# Designing a nanobody against an AraC family regulator

The target is an AraC family transcriptional regulator from Capnocytophaga, possibly a single domain: MPNADLDLILRKEVEKIFGKSVKDKPDSELLSDRISEEIREQISSQTIRRFWKLIQNGSNISPQTKDIFCRYIGFNDFKAFAENVQNNRVNTYDFSFLGNWQTISKYDKPL

The starting nanobody, numbered sequentially along its chain: QVQLQESGGGLVQAGGSLRLSCTYSGQTRTIRVMGWFRQAPGKERETVATIRFVLDITQYADAVKGRFTISRDNAKDTVYLEMNSLKPEDTAVYYCASRSNITDPNAEANWGQGTQVTVSS

A model of the two together, with the target as the first chain:
Amino acid sequence: MPNADLDLILRKEVEKIFGKSVKDKPDSELLSDRISEEIREQISSQTIRRFWKLIQNGSNISPQTKDIFCRYIGFNDFKAFAENVQNNRVNTYDFSFLGNWQTISKYDKPL
Amino acid sequence: QVQLQESGGGLVQAGGSLRLSCTYSGQTRTIRVMGWFRQAPGKERETVATIRFVLDITQYADAVKGRFTISRDNAKDTVYLEMNSLKPEDTAVYYCASRSNITDPNAEANWGQGTQVTVSS
């Protein structure tokens, strides 16, 4: 799948998690706040507007910024997201979530 | 925070079917992954199936592949486990769990209280 398609898919998946399309500055500000609240990482409203092509200076965003969007939607980084999109596997790599489901310690059982 | 409520457990004959439900509420927008887990007496808790909310990517334990299906209904805030061709070894307490902050390996999952599934021969 071409790289341009991956950015489009990432935007759409972020919007699904966010709960609305990102169409203007207020949307971008709300998404910026939501990302900070949920994963404690920062992406500015202006960077969001650039990635969504809402301003003329729609230059490339940094790989670290793409990684933050991917963490917001539940992948460790853009590489993990891209692999899952391109492979479209039902039984694909689950990047260690299974080992981290213990809530107290590995010796305690849930009630 | 996220609250989980399981239902649908019970007694079923071997070869039978059962569908578990897990309804989630609270801060549900933060959920990224949910899963079904089970624990039989004297055994460690094990993963049965997981679903990632983005792309609806599913993963299954080898012991249940082809027999169990995890699915999600966004409109009802519910994740299901359809269990077919049940075997006595599937007998366990089944737990639903969710994770929201997947980038912190020490972040705690949210757990339901569990529902008993008993498969008789």

All structures and outcomes here are computational predictions, unconfirmed by experiment.

## Round 1

Problem: Do V54F and Q59K, both in CDR2, undermine the starting design's predicted binding?

Solution: Yes, severely, and we keep the start. Val54 nestles against the target's Glu13, Ile17, Ile73 and Phe75, while Gln59 meets its Asp94. Phenylalanine may be too bulky, but the variant has no reliable pose to inspect.

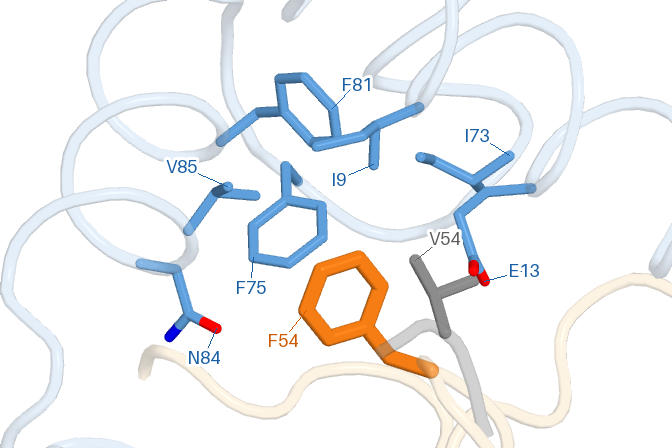
V54F near target Glu13, Ile73 and Phe75, with the old side chain gray, the new orange and target residues blue. Only one of the repeated predictions is pictured each time, with dashes for its possible hydrogen bonds; the description keeps to bonds found in a majority of the models.

## Round 2

Problem: Up, down or flat: predicted binding after V33L in CDR1 and N101Q in CDR3?

Solution: Sharply up, and both carry forward. Leu33, like valine, rests on target Trp101. Asn101 only grazes target Glu38, whereas the longer Gln101 packs on target Phe75 and hydrogen-bonds to its backbone. The pose also shifts, so neither mutation earns sole credit.

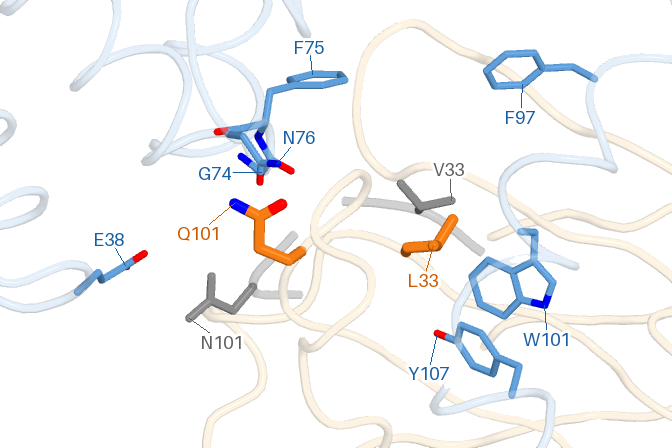
V33L and N101Q with target Glu38, Phe75 and Trp101.

## Round 3

Problem: Are R99G and A109Y, in CDR3, bad news for predicted binding?

Solution: Yes, it suffers badly. Gly99 gives up arginine's packing on target Trp101 and may loosen the loop. Tyr109 newly reaches target Phe95 and the Asp94 backbone, but the binder shifts and its Ile102 loses a backbone hydrogen bond to target Gly74.

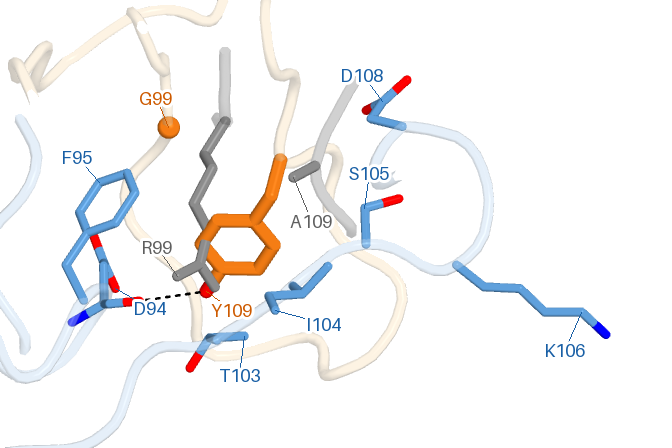
A109Y and R99G with target Asp94 and Phe95.

## Round 4

Problem: If we introduce R32K in CDR1 and I57P in CDR2, should we expect improvement?

Solution: No, expect little change, so the round 2 design stays. Lys32 still lies against target Ile17, Ile73 and Gly74, but lacks arginine's salt bridge to Glu38 and hydrogen bond to the Tyr72 backbone. Pro57, like isoleucine, contacts target Asn88. Those polar bonds may be dispensable, or offset by new packing on target Phe81 and Tyr93.

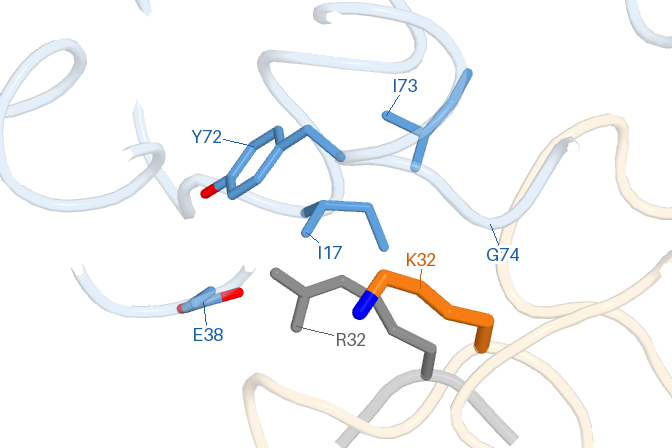
R32K with target Ile17, Glu38 and Tyr72.

## Round 5

Problem: What happens to predicted binding with T50A and I57S in CDR2?

Solution: It improves, and we keep both. The smaller side chains ease away from target Leu98 and Asn88, respectively. That room may let the loop resettle: binder Arg52 now hydrogen-bonds to Asn88, and Leu55 reaches target Phe81.

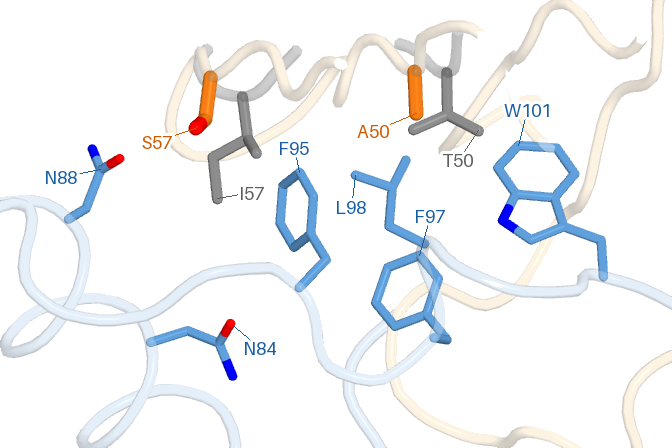
I57S and T50A with target Asn88 and Leu98.

## Round 6

Problem: Do S57R in CDR2 and T103I in CDR3 undermine the best design so far?

Solution: Yes, predicted binding weakens. Arg57 reaches target Phe95. Ile103 contacts target Phe75 and Asn76, but lacks the hydroxyl, and threonine's hydrogen bonds to Asn76 vanish, a plausible cost.

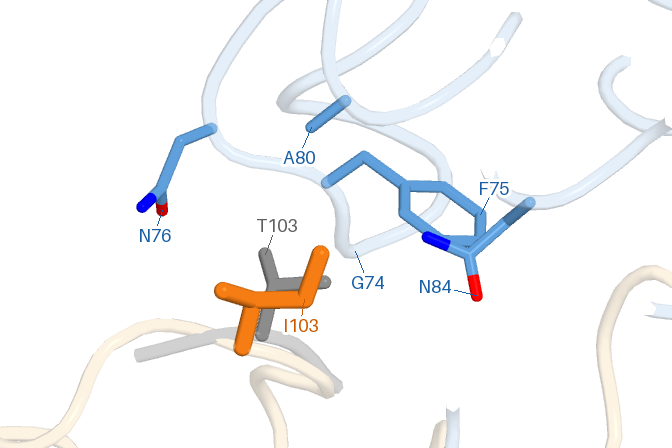
T103I with target Phe75 and Asn76.

## Round 7

Problem: Up, down or flat: predicted binding after L55A in CDR2 and T103R in CDR3?

Solution: Far down, with no dependable pose. Leu55 sits among target Glu13, Phe75, Phe81, Asn84 and Val85, a space alanine probably cannot fill. Arginine may also fit poorly where Thr103 bonds to target Asn76.

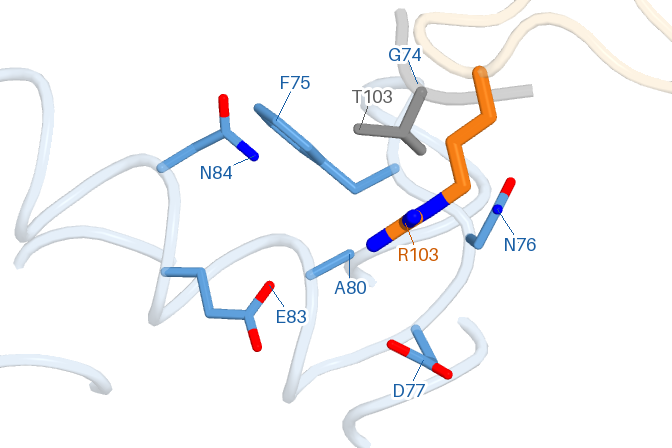
T103R, laid onto the earlier pose, near target Phe75 and Asn76.

## Round 8

Problem: Do L33V and Q101N, which restore starting residues, spell trouble for predicted binding?

Solution: Yes, it falls steeply. Val33 keeps leucine's partners, target Phe97 and Trp101. Asn101 trades glutamine's light touch on target Gly74, Phe75 and Asn76 for a brush with Glu38, and CDR2 loses hydrogen bonds to target Asn88. The longer pair may help by positioning the loops.

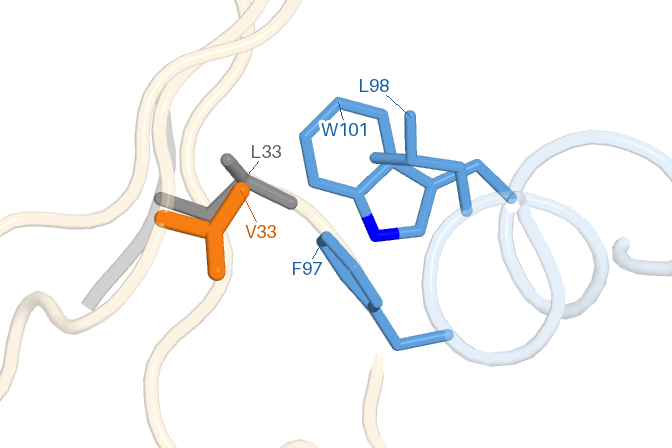
L33V with target Phe97, Leu98 and Trp101.

## Round 9

Problem: If we introduce A97D and P105Q in CDR3, should we expect improvement?

Solution: No, expect a decline. Asp97 still meets target Trp101, but puts a charge against a ring that probably prefers alanine's methyl. Gln105 loses proline's faint contact with target Thr103, along with its rigidity, and the pose moves.

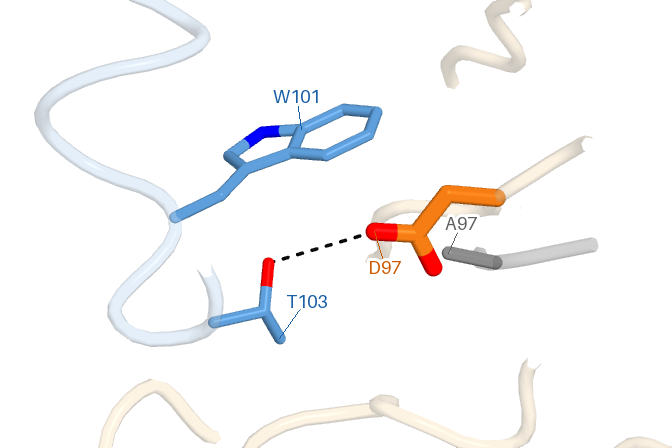
A97D with target Trp101 and Thr103.

## Round 10

Problem: What happens to predicted binding with T30N, S57N and A107S, one in each CDR?

Solution: It gets much weaker. Asn30 and Ser107 merely skim target Glu38 and Ile104, respectively. Asn57 gains hydrogen bonds to target Asn84 and Asn88, but binder Arg52 loses its own to them, and Ile102 loses its bond to target Gly74. New bonds may simply displace old ones.

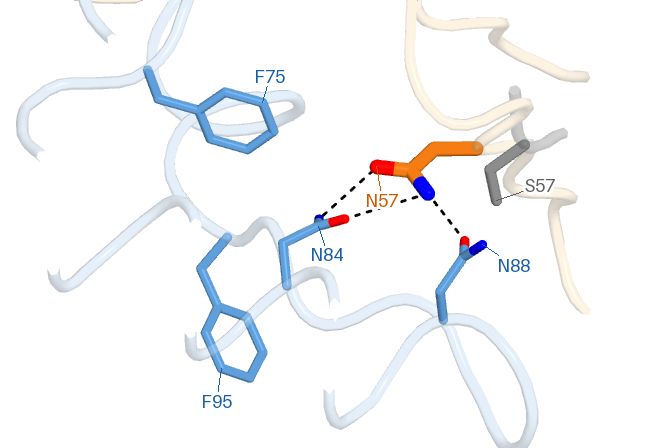
S57N with target Asn84 and Asn88.

## Round 11

Problem: Do R32F in CDR1 and L55N in CDR2 undermine the best design so far?

Solution: Yes, predicted binding drops heavily, and no convincing pose emerges. Phenylalanine cannot reproduce Arg32's salt bridge to target Glu38, while asparagine brings a polar amide to Leu55's partly oily site. Either could be responsible.

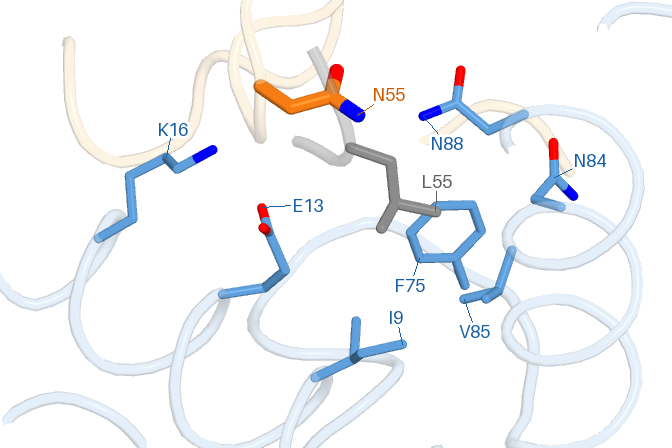
L55N, laid onto the earlier pose, near target Glu13, Phe75 and Val85.

## Round 12

Problem: Up, down or flat: predicted binding after L33W in CDR1 and A109V in CDR3?

Solution: Down. Trp33 keeps target Phe97 but exchanges Trp101 for Leu98, and Val109 leaves its slight contact with Trp101 for target Ile104. The added bulk may push the binder into its shifted pose.

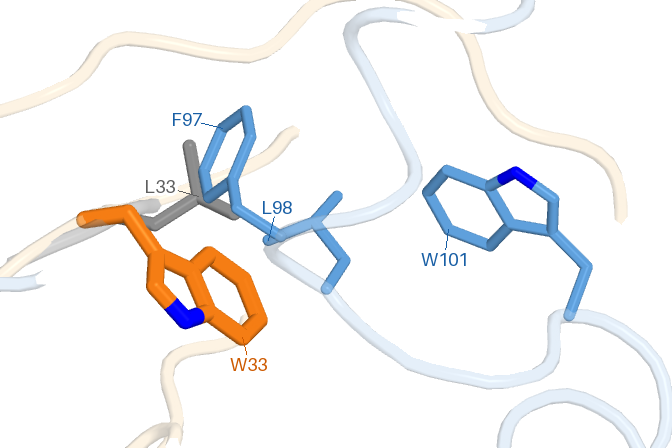
L33W with target Phe97, Leu98 and Trp101.

## Round 13

Problem: Are L55D and D56I, in CDR2, bad news for predicted binding?

Solution: Yes, very bad, and the pose becomes uncertain. Aspartate puts a negative charge where Leu55 meets target Glu13 and Phe75, while isoleucine cannot keep Asp56's salt bridge to target Lys16. The chemistry appears mismatched at both sites.

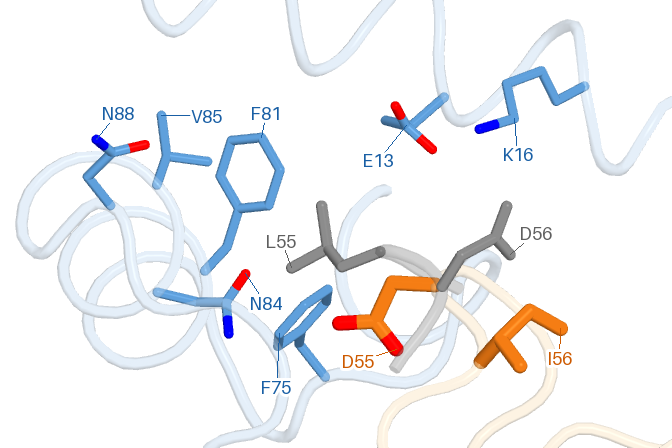
L55D and D56I with target Glu13, Lys16 and Phe75.

## Round 14

Problem: If we introduce V54P and D56G in CDR2, should we expect improvement?

Solution: No, expect a large decline. Pro54 touches target Lys16 and Ile17 but loses valine's hold on Glu13, Ile73 and Phe75. Gly56 forfeits the Lys16 salt bridge. Binder Leu55 also leaves Glu13, suggesting a distorted loop.

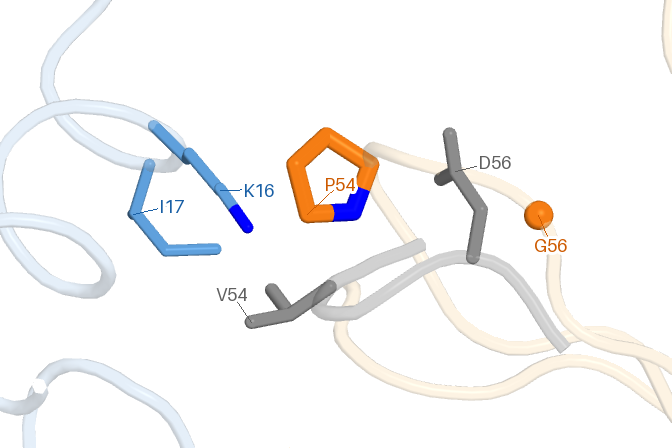
V54P and D56G near target Lys16 and Ile17, with the old binder laid onto the new pose.

## Round 15

Problem: What happens to predicted binding with R52M, F53W and Q59H in CDR2?

Solution: It improves, and all three carry forward. Met52 trades arginine's hydrogen bonds to target Asn84 and Asn88 for packing on Phe75, so those bonds are evidently not essential. Trp53 leans on target Ile17, where phenylalanine only grazes Lys16. His59 keeps target Leu98 and swaps Asp94 for Phe95. Together they probably cover nonpolar surface better.

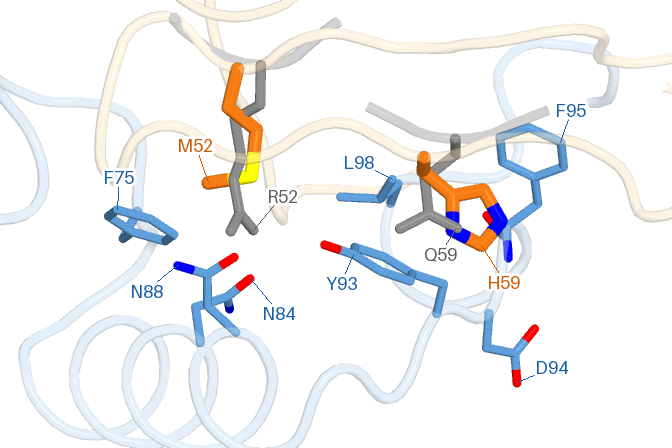
Q59H and R52M with target Phe75, Phe95 and Leu98.

## Round 16

Problem: Do R29Q and L33K, in CDR1, undermine the best design so far?

Solution: Yes, predicted binding falls. Gln29 removes a positive charge near target Arg34 and contacts Glu38, which looks helpful. But Lys33 abandons target Trp101 to bond with the Gly74 and Leu98 backbones. The pose shifts, binder Ala97 also leaves Trp101, and the Asp56 salt bridge breaks, probably outweighing any gain.

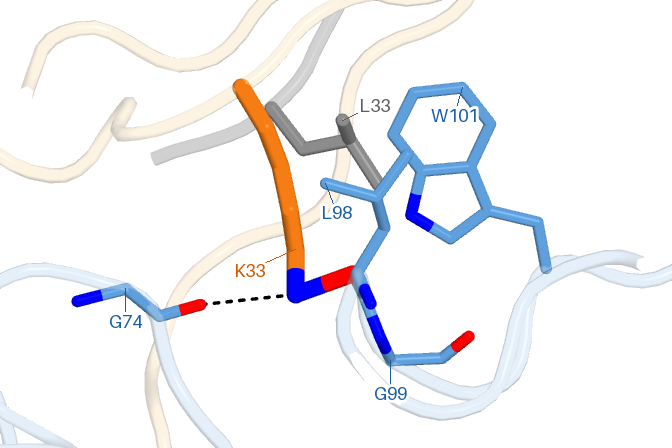
L33K with target Gly74, Leu98 and Trp101.

## What this target wants

The round 15 design is the overall best, combining V33L, T50A, R52M, F53W, I57S, Q59H and N101Q. It has a confidently modelled interface and far better predicted binding than the start.

Its sequence: QVQLQESGGGLVQAGGSLRLSCTYSGQTRTIRLMGWFRQAPGKERETVAAIMWVLDSTHYADAVKGRFTISRDNAKDTVYLEMNSLKPEDTAVYYCASRSQITDPNAEANWGQGTQVTVSS

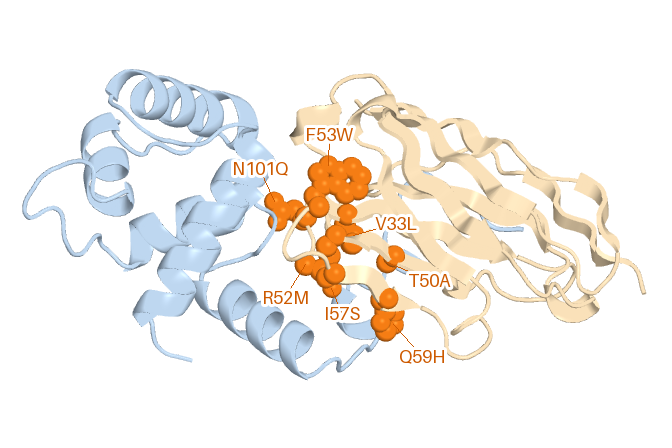
The final complex, target pale blue and binder pale orange, with side chains changed from the start as orange spheres.

The predictions favor nonpolar CDR2 side chains against the target's Ile17, Phe75 and Val85: Met52, Trp53, a compact Val54 and Leu55, whose every tested replacement comes with a large decline. They also favor covering target Trp101 with Leu33, Phe37, Ala97, Arg99 and Trp111, and pairing Leu33 with Gln101.

Around this packing, the favored binder has Arg32 facing target Glu38 (lysine may serve), Asp56 facing Lys16, a small Ser57 by Asn88, His59 on Phe95 and Leu98, Ile102 against Gly74, and Thr103 bonding to Asn76.

The predictions disfavor charge or great bulk at binder position 33, charge at 97, phenylalanine or proline at 54, a small or polar residue at 55, and glycine at 56 or 99. Because every round combines mutations, each preference remains an inference.